# Fitting a minibinder to a DUF3108 protein

The surface our binder covers is a sheet rich in aromatic and other nonpolar side chains, bordered by a proline-rich stretch and a loop carrying a glutamate. It belongs to a DUF3108 domain-containing protein from the Bacteroidota/Chlorobiota group.

Target sequence: MLKTIAIILSGFSLILAQQEEQHVWKVVNADNGTKFWYDASSVDTMKADRFNIWILETYQPPKQYEGIDGDVFRAKTLYTINLTTVKYGILKVRYYDLSNKEIFSFDYDKPMPPESIRFPYPITDDSILFYLIKELFGPKGEKLPKIN

The starting design is a helical minibinder of 64 residues: ELEEYMKKMTKSDLINFATNELHHRGWYSLIKGLSGLSRSKLKKLIKALFEDDIDKEEAEEFFQ

Predicted structure:
Amino acid sequence: MLKTIAIILSGFSLILAQQEEQHVWKVVNADNGTKFWYDASSVDTMKADRFNIWILETYQPPKQYEGIDGDVFRAKTLYTINLTTVKYGILKVRYYDLSNKEIFSFDYDKPMPPESIRFPYPITDDSILFYLIKELFGPKGEKLPKIN
Amino acid sequence: ELEEYMKKMTKSDLINFATNELHHRGWYSLIKGLSGLSRSKLKKLIKALFEDDIDKEEAEEFFQ
């Protein structure tokens, strides 16, 4: 009865499963003083040169963008990464204000872009993705080609 | 190939595609105007962003 009632709440139930995205956040403190988190819950399953990973950033002070109504305190980004080409793309973005209200979002995985345009951006050595790779792979991350 | 990918996209899909690129470049102010563009202009803007490496002022011209 109680589980059925929770399911019957109901038009939102499918969305609540998405909104309760279970992340296991692990912190990265980059050498340049930048702090961010990655979702470690999917790391055990990432054994290929291609993977998707959520990154969480917080902003203090909050960021203001001309085209966004409200102050951005937290940003979640779903990155898709190709380690073979050292490139990435962005599949989802979520910006939140200080009250944790979602104030900006988009999804770029419907339709999923074909591989030739899924990874349009280079991973540079000053990006959070470069530091993420160093954290996840240690010495292997240090062996990535320098990126201009 | 870019044109082939866009061929099957609805206007909403094209807006999401352009939003992704404009967001990556930090040009958030242009995102609100995307809904006012035709499908044809959206495709031209996206092609210019990916193939011609236009700057923000050049992108703004698509909204004139």

All structures and binding effects here are computed by a model, not measured. Each round makes replacements in the binder and is compared with the running best.

## Round 1

Is F to V at position 17 positive, negative or null for affinity?

Prediction: Negative, most likely.

F17, in the binder's second helix, rests against target Y108. With valine, the model cannot place the binder reliably. A short, branched side chain probably cannot reach as far as the ring does. We keep the starting design.

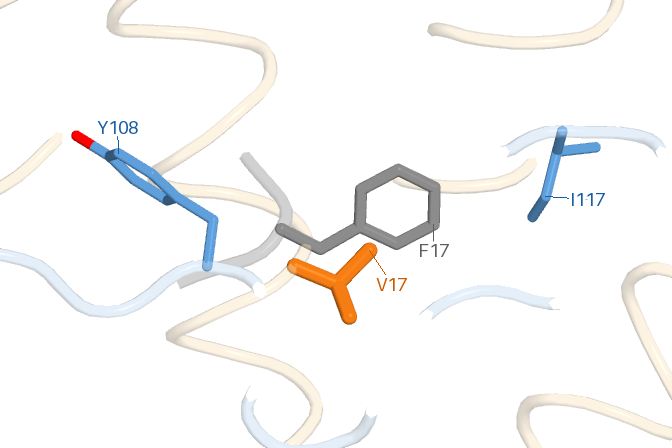
F to V at position 17 near target Y108 and I117, with the old side chain gray, the new one orange and target residues blue. Only one of the repeated predictions is pictured each time, with dashes for its possible hydrogen bonds; the text counts only contacts that most of the models share.

## Round 2

Does F to K at position 17 make the association less stable?

Prediction: Yes, it becomes less stable.

Lysine has length, but it is flexible and charged, and again no dependable pose emerges. Taken with valine, this suggests that target Y108 prefers a broad, nonpolar partner. F17 stays.

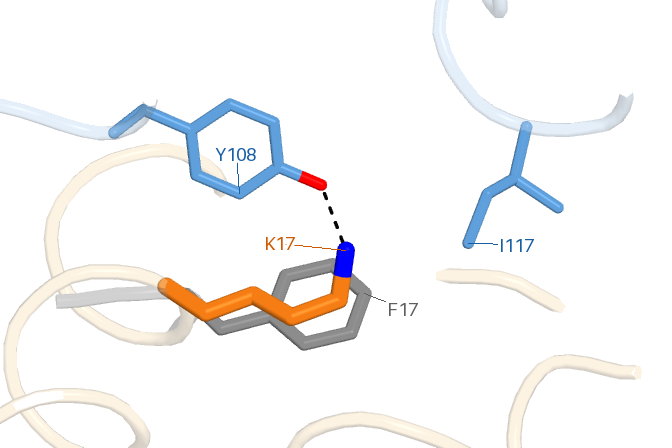
F to K at position 17, near target Y108 and I117.

## Round 3

Is binding preserved with T to A at position 19 and F to M at position 50?

Prediction: No, it is reduced.

Binder T19 touches target F106, and binder F50, in the fourth helix, touches target P120. The variant's placement is uncertain. Both replacements remove packing surface, but we cannot tell which matters, and neither is kept.

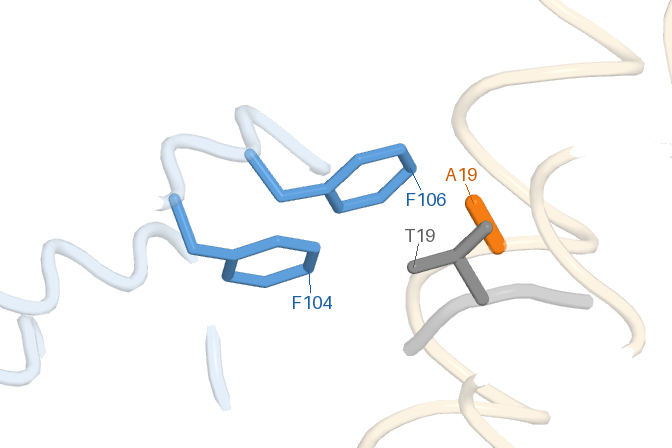
T to A at position 19, near target F104 and F106.

## Round 4

In what direction, if any, would Y to F at position 5 move binding?

Prediction: Upward.

Y5, in the binder's first helix, lies against target P113, P114 and I117 and hydrogen-bonds to the backbone of P111. Phenylalanine gives up that bond but packs against all four, plus M112. Binder M9 and D13 also reach target P111, and binder Y28 reaches target G67. Without its hydroxyl, the ring seems to settle better among the prolines. This becomes the running best.

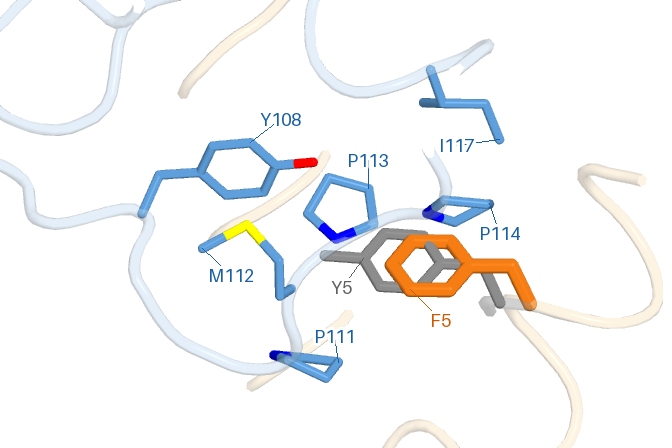
Y to F at position 5, beside target P111, M112, P113, P114 and I117.

## Round 5

Which direction does binding move with F to Y at position 5 and H to W at position 24?

Prediction: Upward.

Binder Y5 regains its bond to target P111 and touches Y108, but leaves M112. In the second helix, W24 does what histidine did, hydrogen-bonding to target Y88 and packing against Y121. Binder N20 adds a hydrogen bond to Y121, while M9 and H23 lose some packing.

Notice that this variant differs from the start only by W24, so tryptophan earns credit, perhaps because it offers a larger ring while still able to hydrogen-bond. Both replacements carry forward.

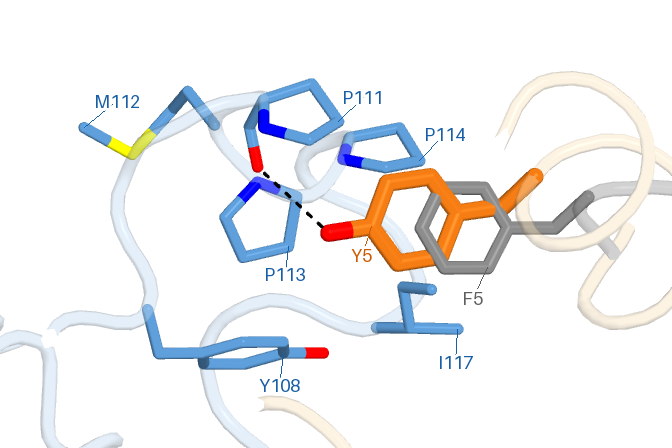
F to Y at position 5, beside target Y108, P111, P113, P114 and I117.

## Round 6

Do Y to F at position 5 and D to E at position 13 improve recognition of the target?

Prediction: Yes, recognition improves.

Binder F5 again trades the hydrogen bond for contact with target M112, and E13 touches target P111 as aspartate did. Binder L2, M9 and N16 gain packing, while N20 and H23 lose contacts. The result agrees with round 4, though the longer acid may also contribute. Both replacements join the running best.

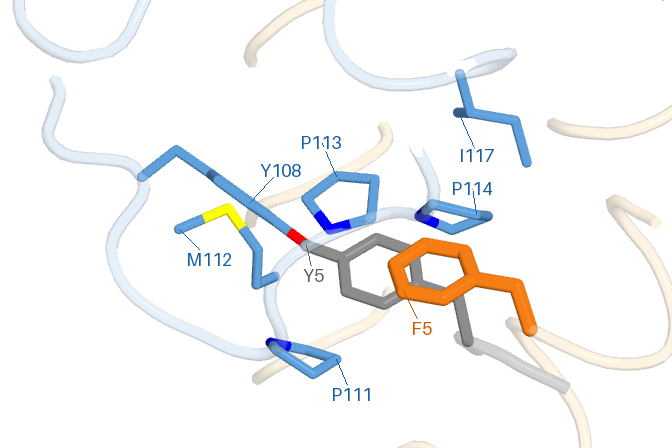
Y to F at position 5 in the W24 background, beside target P111, M112, P113, P114 and I117.

## Round 7

How would you rate G to E at position 26 with Y to F at position 28 for affinity?

Prediction: Positive, most likely.

Binder G26, in a loop, has no steady contact, whereas glutamate reaches target Y65. In the third helix, F28 keeps tyrosine's packing against target Y65, G67, I68, Y95 and F104. Hydrogen bonds to Y95 from binder positions 28 and 23 disappear, so they look dispensable. Either replacement could supply the gain, and both are kept.

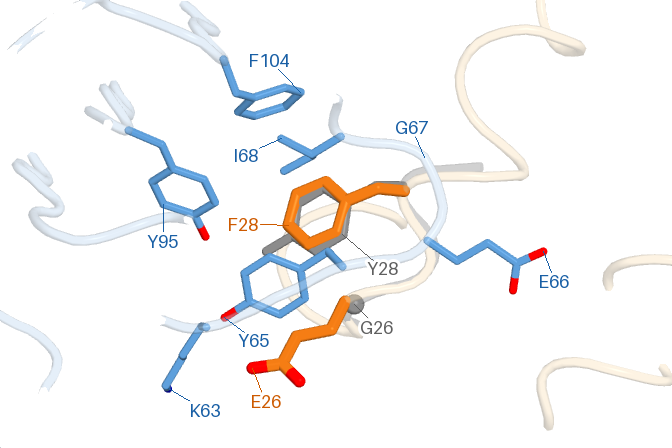
Y to F at position 28 and G to E at position 26, near target Y65, G67, I68, Y95 and F104.

## Round 8

Do F to A at position 17 and F to G at position 28 destabilize the association?

Prediction: Yes, it becomes far less stable.

Two binder rings vanish, one from against target Y108 and I117, the other from the pocket around Y65 and Y95. No reliable complex is modelled. Lost packing is the likely cause, and glycine may also loosen the helix, but we cannot divide the blame. Both phenylalanines stay.

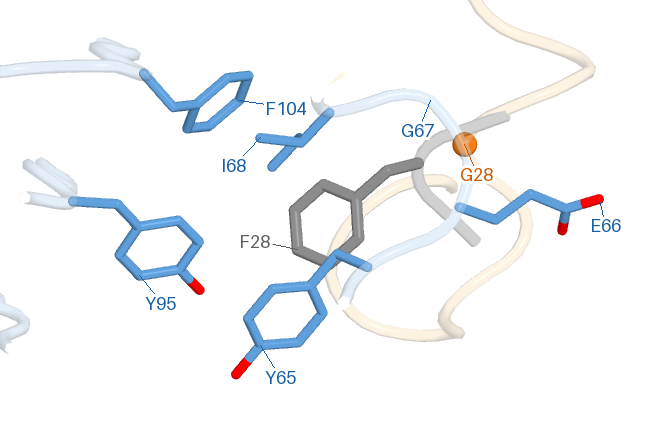
F to G at position 28, near target Y65, I68, Y95 and F104.

## Round 9

Is binding preserved with S to N at position 29 and I to E at position 31?

Prediction: No, it is reduced.

Binder N29 keeps serine's packing and backbone hydrogen bond with target E66 and adds another hydrogen bond. Binder E31, however, loses isoleucine's contact with target F104, and neighbouring packing shifts. A charge plausibly suits that nonpolar spot poorly, though it is not tested alone. We discard the pair.

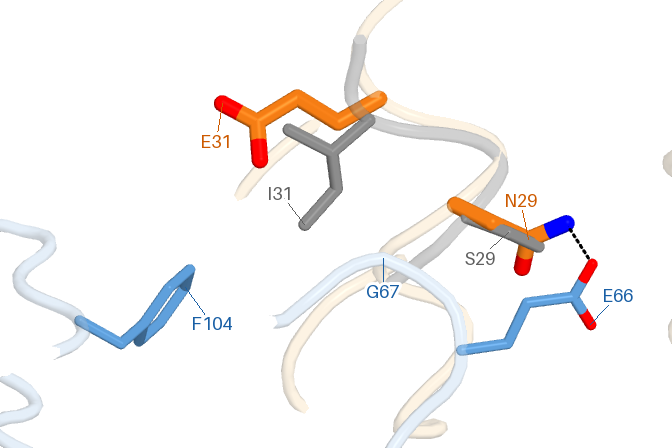
S to N at position 29 and I to E at position 31, near target E66, G67 and F104.

## Round 10

Where, if anywhere, would E to Q at position 26 move binding?

Prediction: Nowhere; it stays about the same.

Glutamine leans on target Y65 just as glutamate does, so the negative charge appears unnecessary. The running best keeps E26.

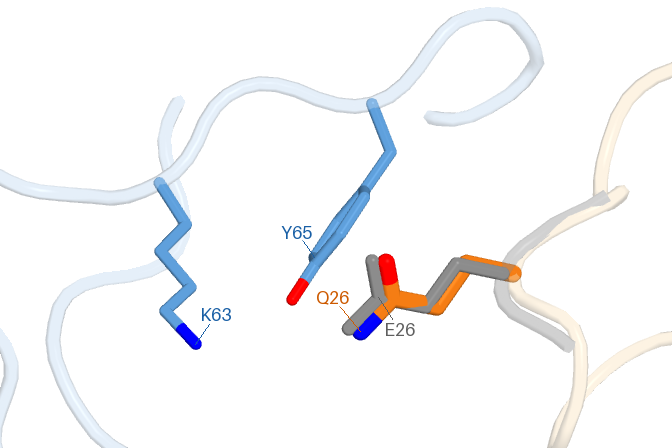
E to Q at position 26, near target K63 and Y65.

## Round 11

Which way does binding move with N to Y at position 16 and T to I at position 19?

Prediction: Sharply downward.

Binder N16 and T19 sit against target Y108 and F106, respectively. Larger, more hydrophobic side chains might seem to suit those rings, yet the model finds no convincing arrangement. Crowding by either is possible, though there are no new contacts to confirm it. Neither is kept.

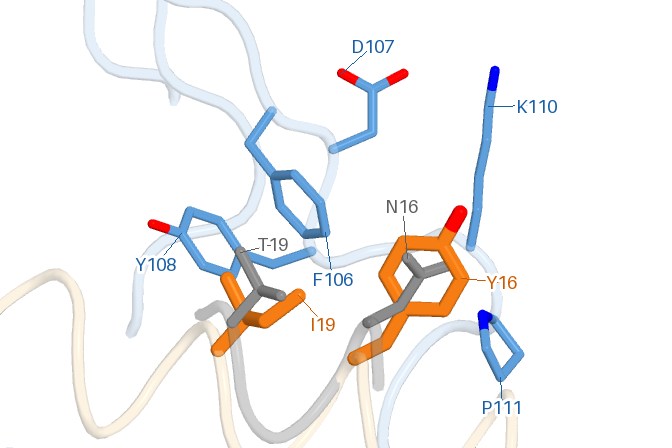
N to Y at position 16 and T to I at position 19, near target F106, Y108 and P111.

## Round 12

Does L to R at position 2 confer improved recognition?

Prediction: No, recognition worsens greatly.

Arginine still touches target I117, as leucine does. But binder F5 loses target P111 and M112, and binder M9 also loses P111, while N20 gains target Y108. The long, charged side chain may be shifting the first helix away from the proline-rich stretch. L2 stays.

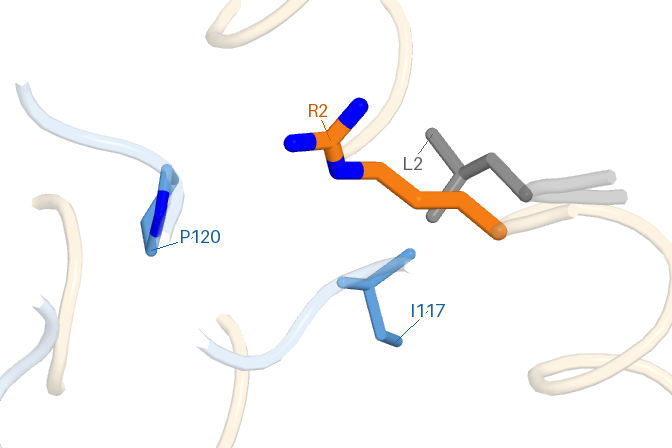
L to R at position 2, near target I117 and P120.

## Round 13

Are E to T at position 1 and F to W at position 28 positive, negative or null for affinity?

Prediction: Strongly negative, most likely.

Binder E1 hydrogen-bonds to target S116, and F28 fills the pocket beside target Y65 and Y95. The variant cannot be positioned with confidence. Threonine may be too short or tryptophan too large, and the pairing leaves both possibilities open. Neither carries forward.

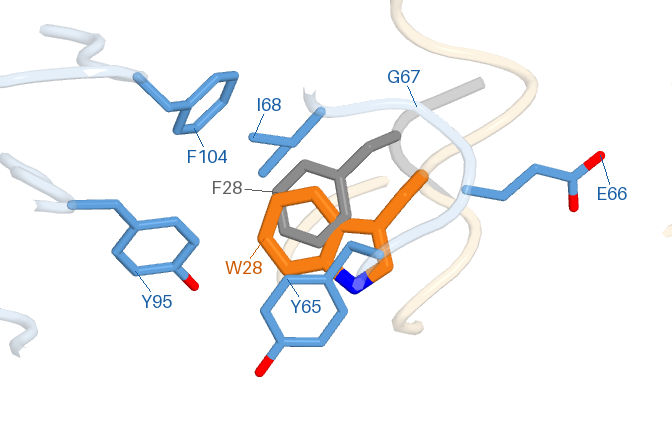
F to W at position 28, near target Y65, I68, Y95 and F104.

## Round 14

Do S to K at position 29 and F to I at position 50 make the association less stable?

Prediction: Yes, it becomes less stable.

Binder K29 retains serine's contacts and adds a salt bridge to target E66, and binder N16 gains a hydrogen bond to the backbone of target D109. Binder I50 no longer reaches target I117 or P120. As in round 9, new polar contacts may fail to repay lost packing, though lysine itself could be unhelpful. We keep S29 and F50.

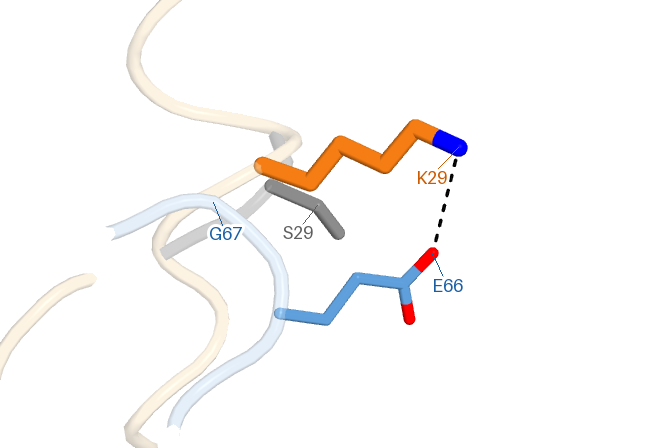
S to K at position 29, near target E66 and G67.

## Round 15

Is binding preserved with H to V at position 23?

Prediction: Preserved and improved.

Binder H23 faces target I90, V93 and F104, an entirely nonpolar group. Valine keeps those contacts and adds F106, while binder N20 regains target Y108. A compact hydrocarbon probably fits here better than a polar ring. V23 enters the running best.

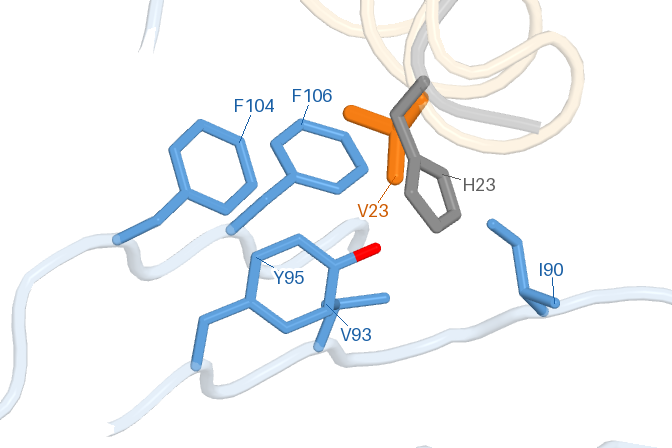
H to V at position 23, near target I90, V93, Y95, F104 and F106.

## Round 16

In what direction, if any, would E to Q at position 13 move binding?

Prediction: No direction; it essentially stays put.

Both side chains touch target P111, suggesting that charge matters little here. Binder N16 gains a hydrogen bond to the backbone of target D109, without evident benefit. E13 stays.

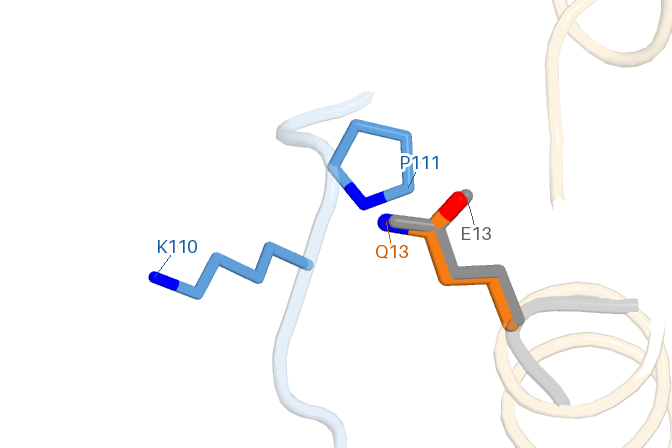
E to Q at position 13, near target K110 and P111.

## What this target wants

The best design overall comes from round 15: ELEEFMKKMTKSELINFATNELVWREWFSLIKGLSGLSRSKLKKLIKALFEDDIDKEEAEEFFQ

It differs from the start at F5, E13, V23, W24, E26 and F28. Its interface is modelled with confidence, and it is predicted to bind far better than the start.

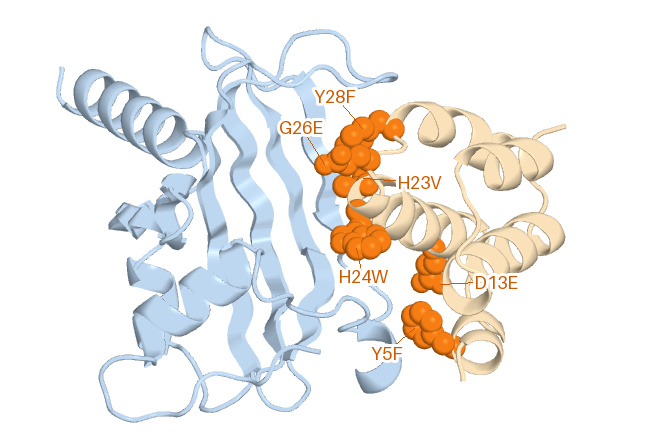
The final complex, with the target pale blue, the binder pale orange and side chains that differ from the start as orange spheres.

The predictions favor well-fitted nonpolar packing. On the binder, that means F5 against the target's prolines, L2 beside I117, F17 against Y108, a compact V23 among I90, V93, F104 and F106, and W24 spanning Y88 and Y121. Evidence from paired replacements also supports keeping F28 in the Y65–Y95 pocket, I31 on F104 and F50 on I117 and P120.

Polar binder residues complete the modelled interface: E1 bonds to target S116, N20 to the I90 backbone, E21 to Y121, and S29 and K56 to E66. Binder positions 13 and 26 accept glutamate or glutamine.

The predictions disfavor shrinking F17, putting a positive charge at binder position 2 or 17, enlarging positions 16 and 19 together, and trading nonpolar packing for extra bonds to target E66.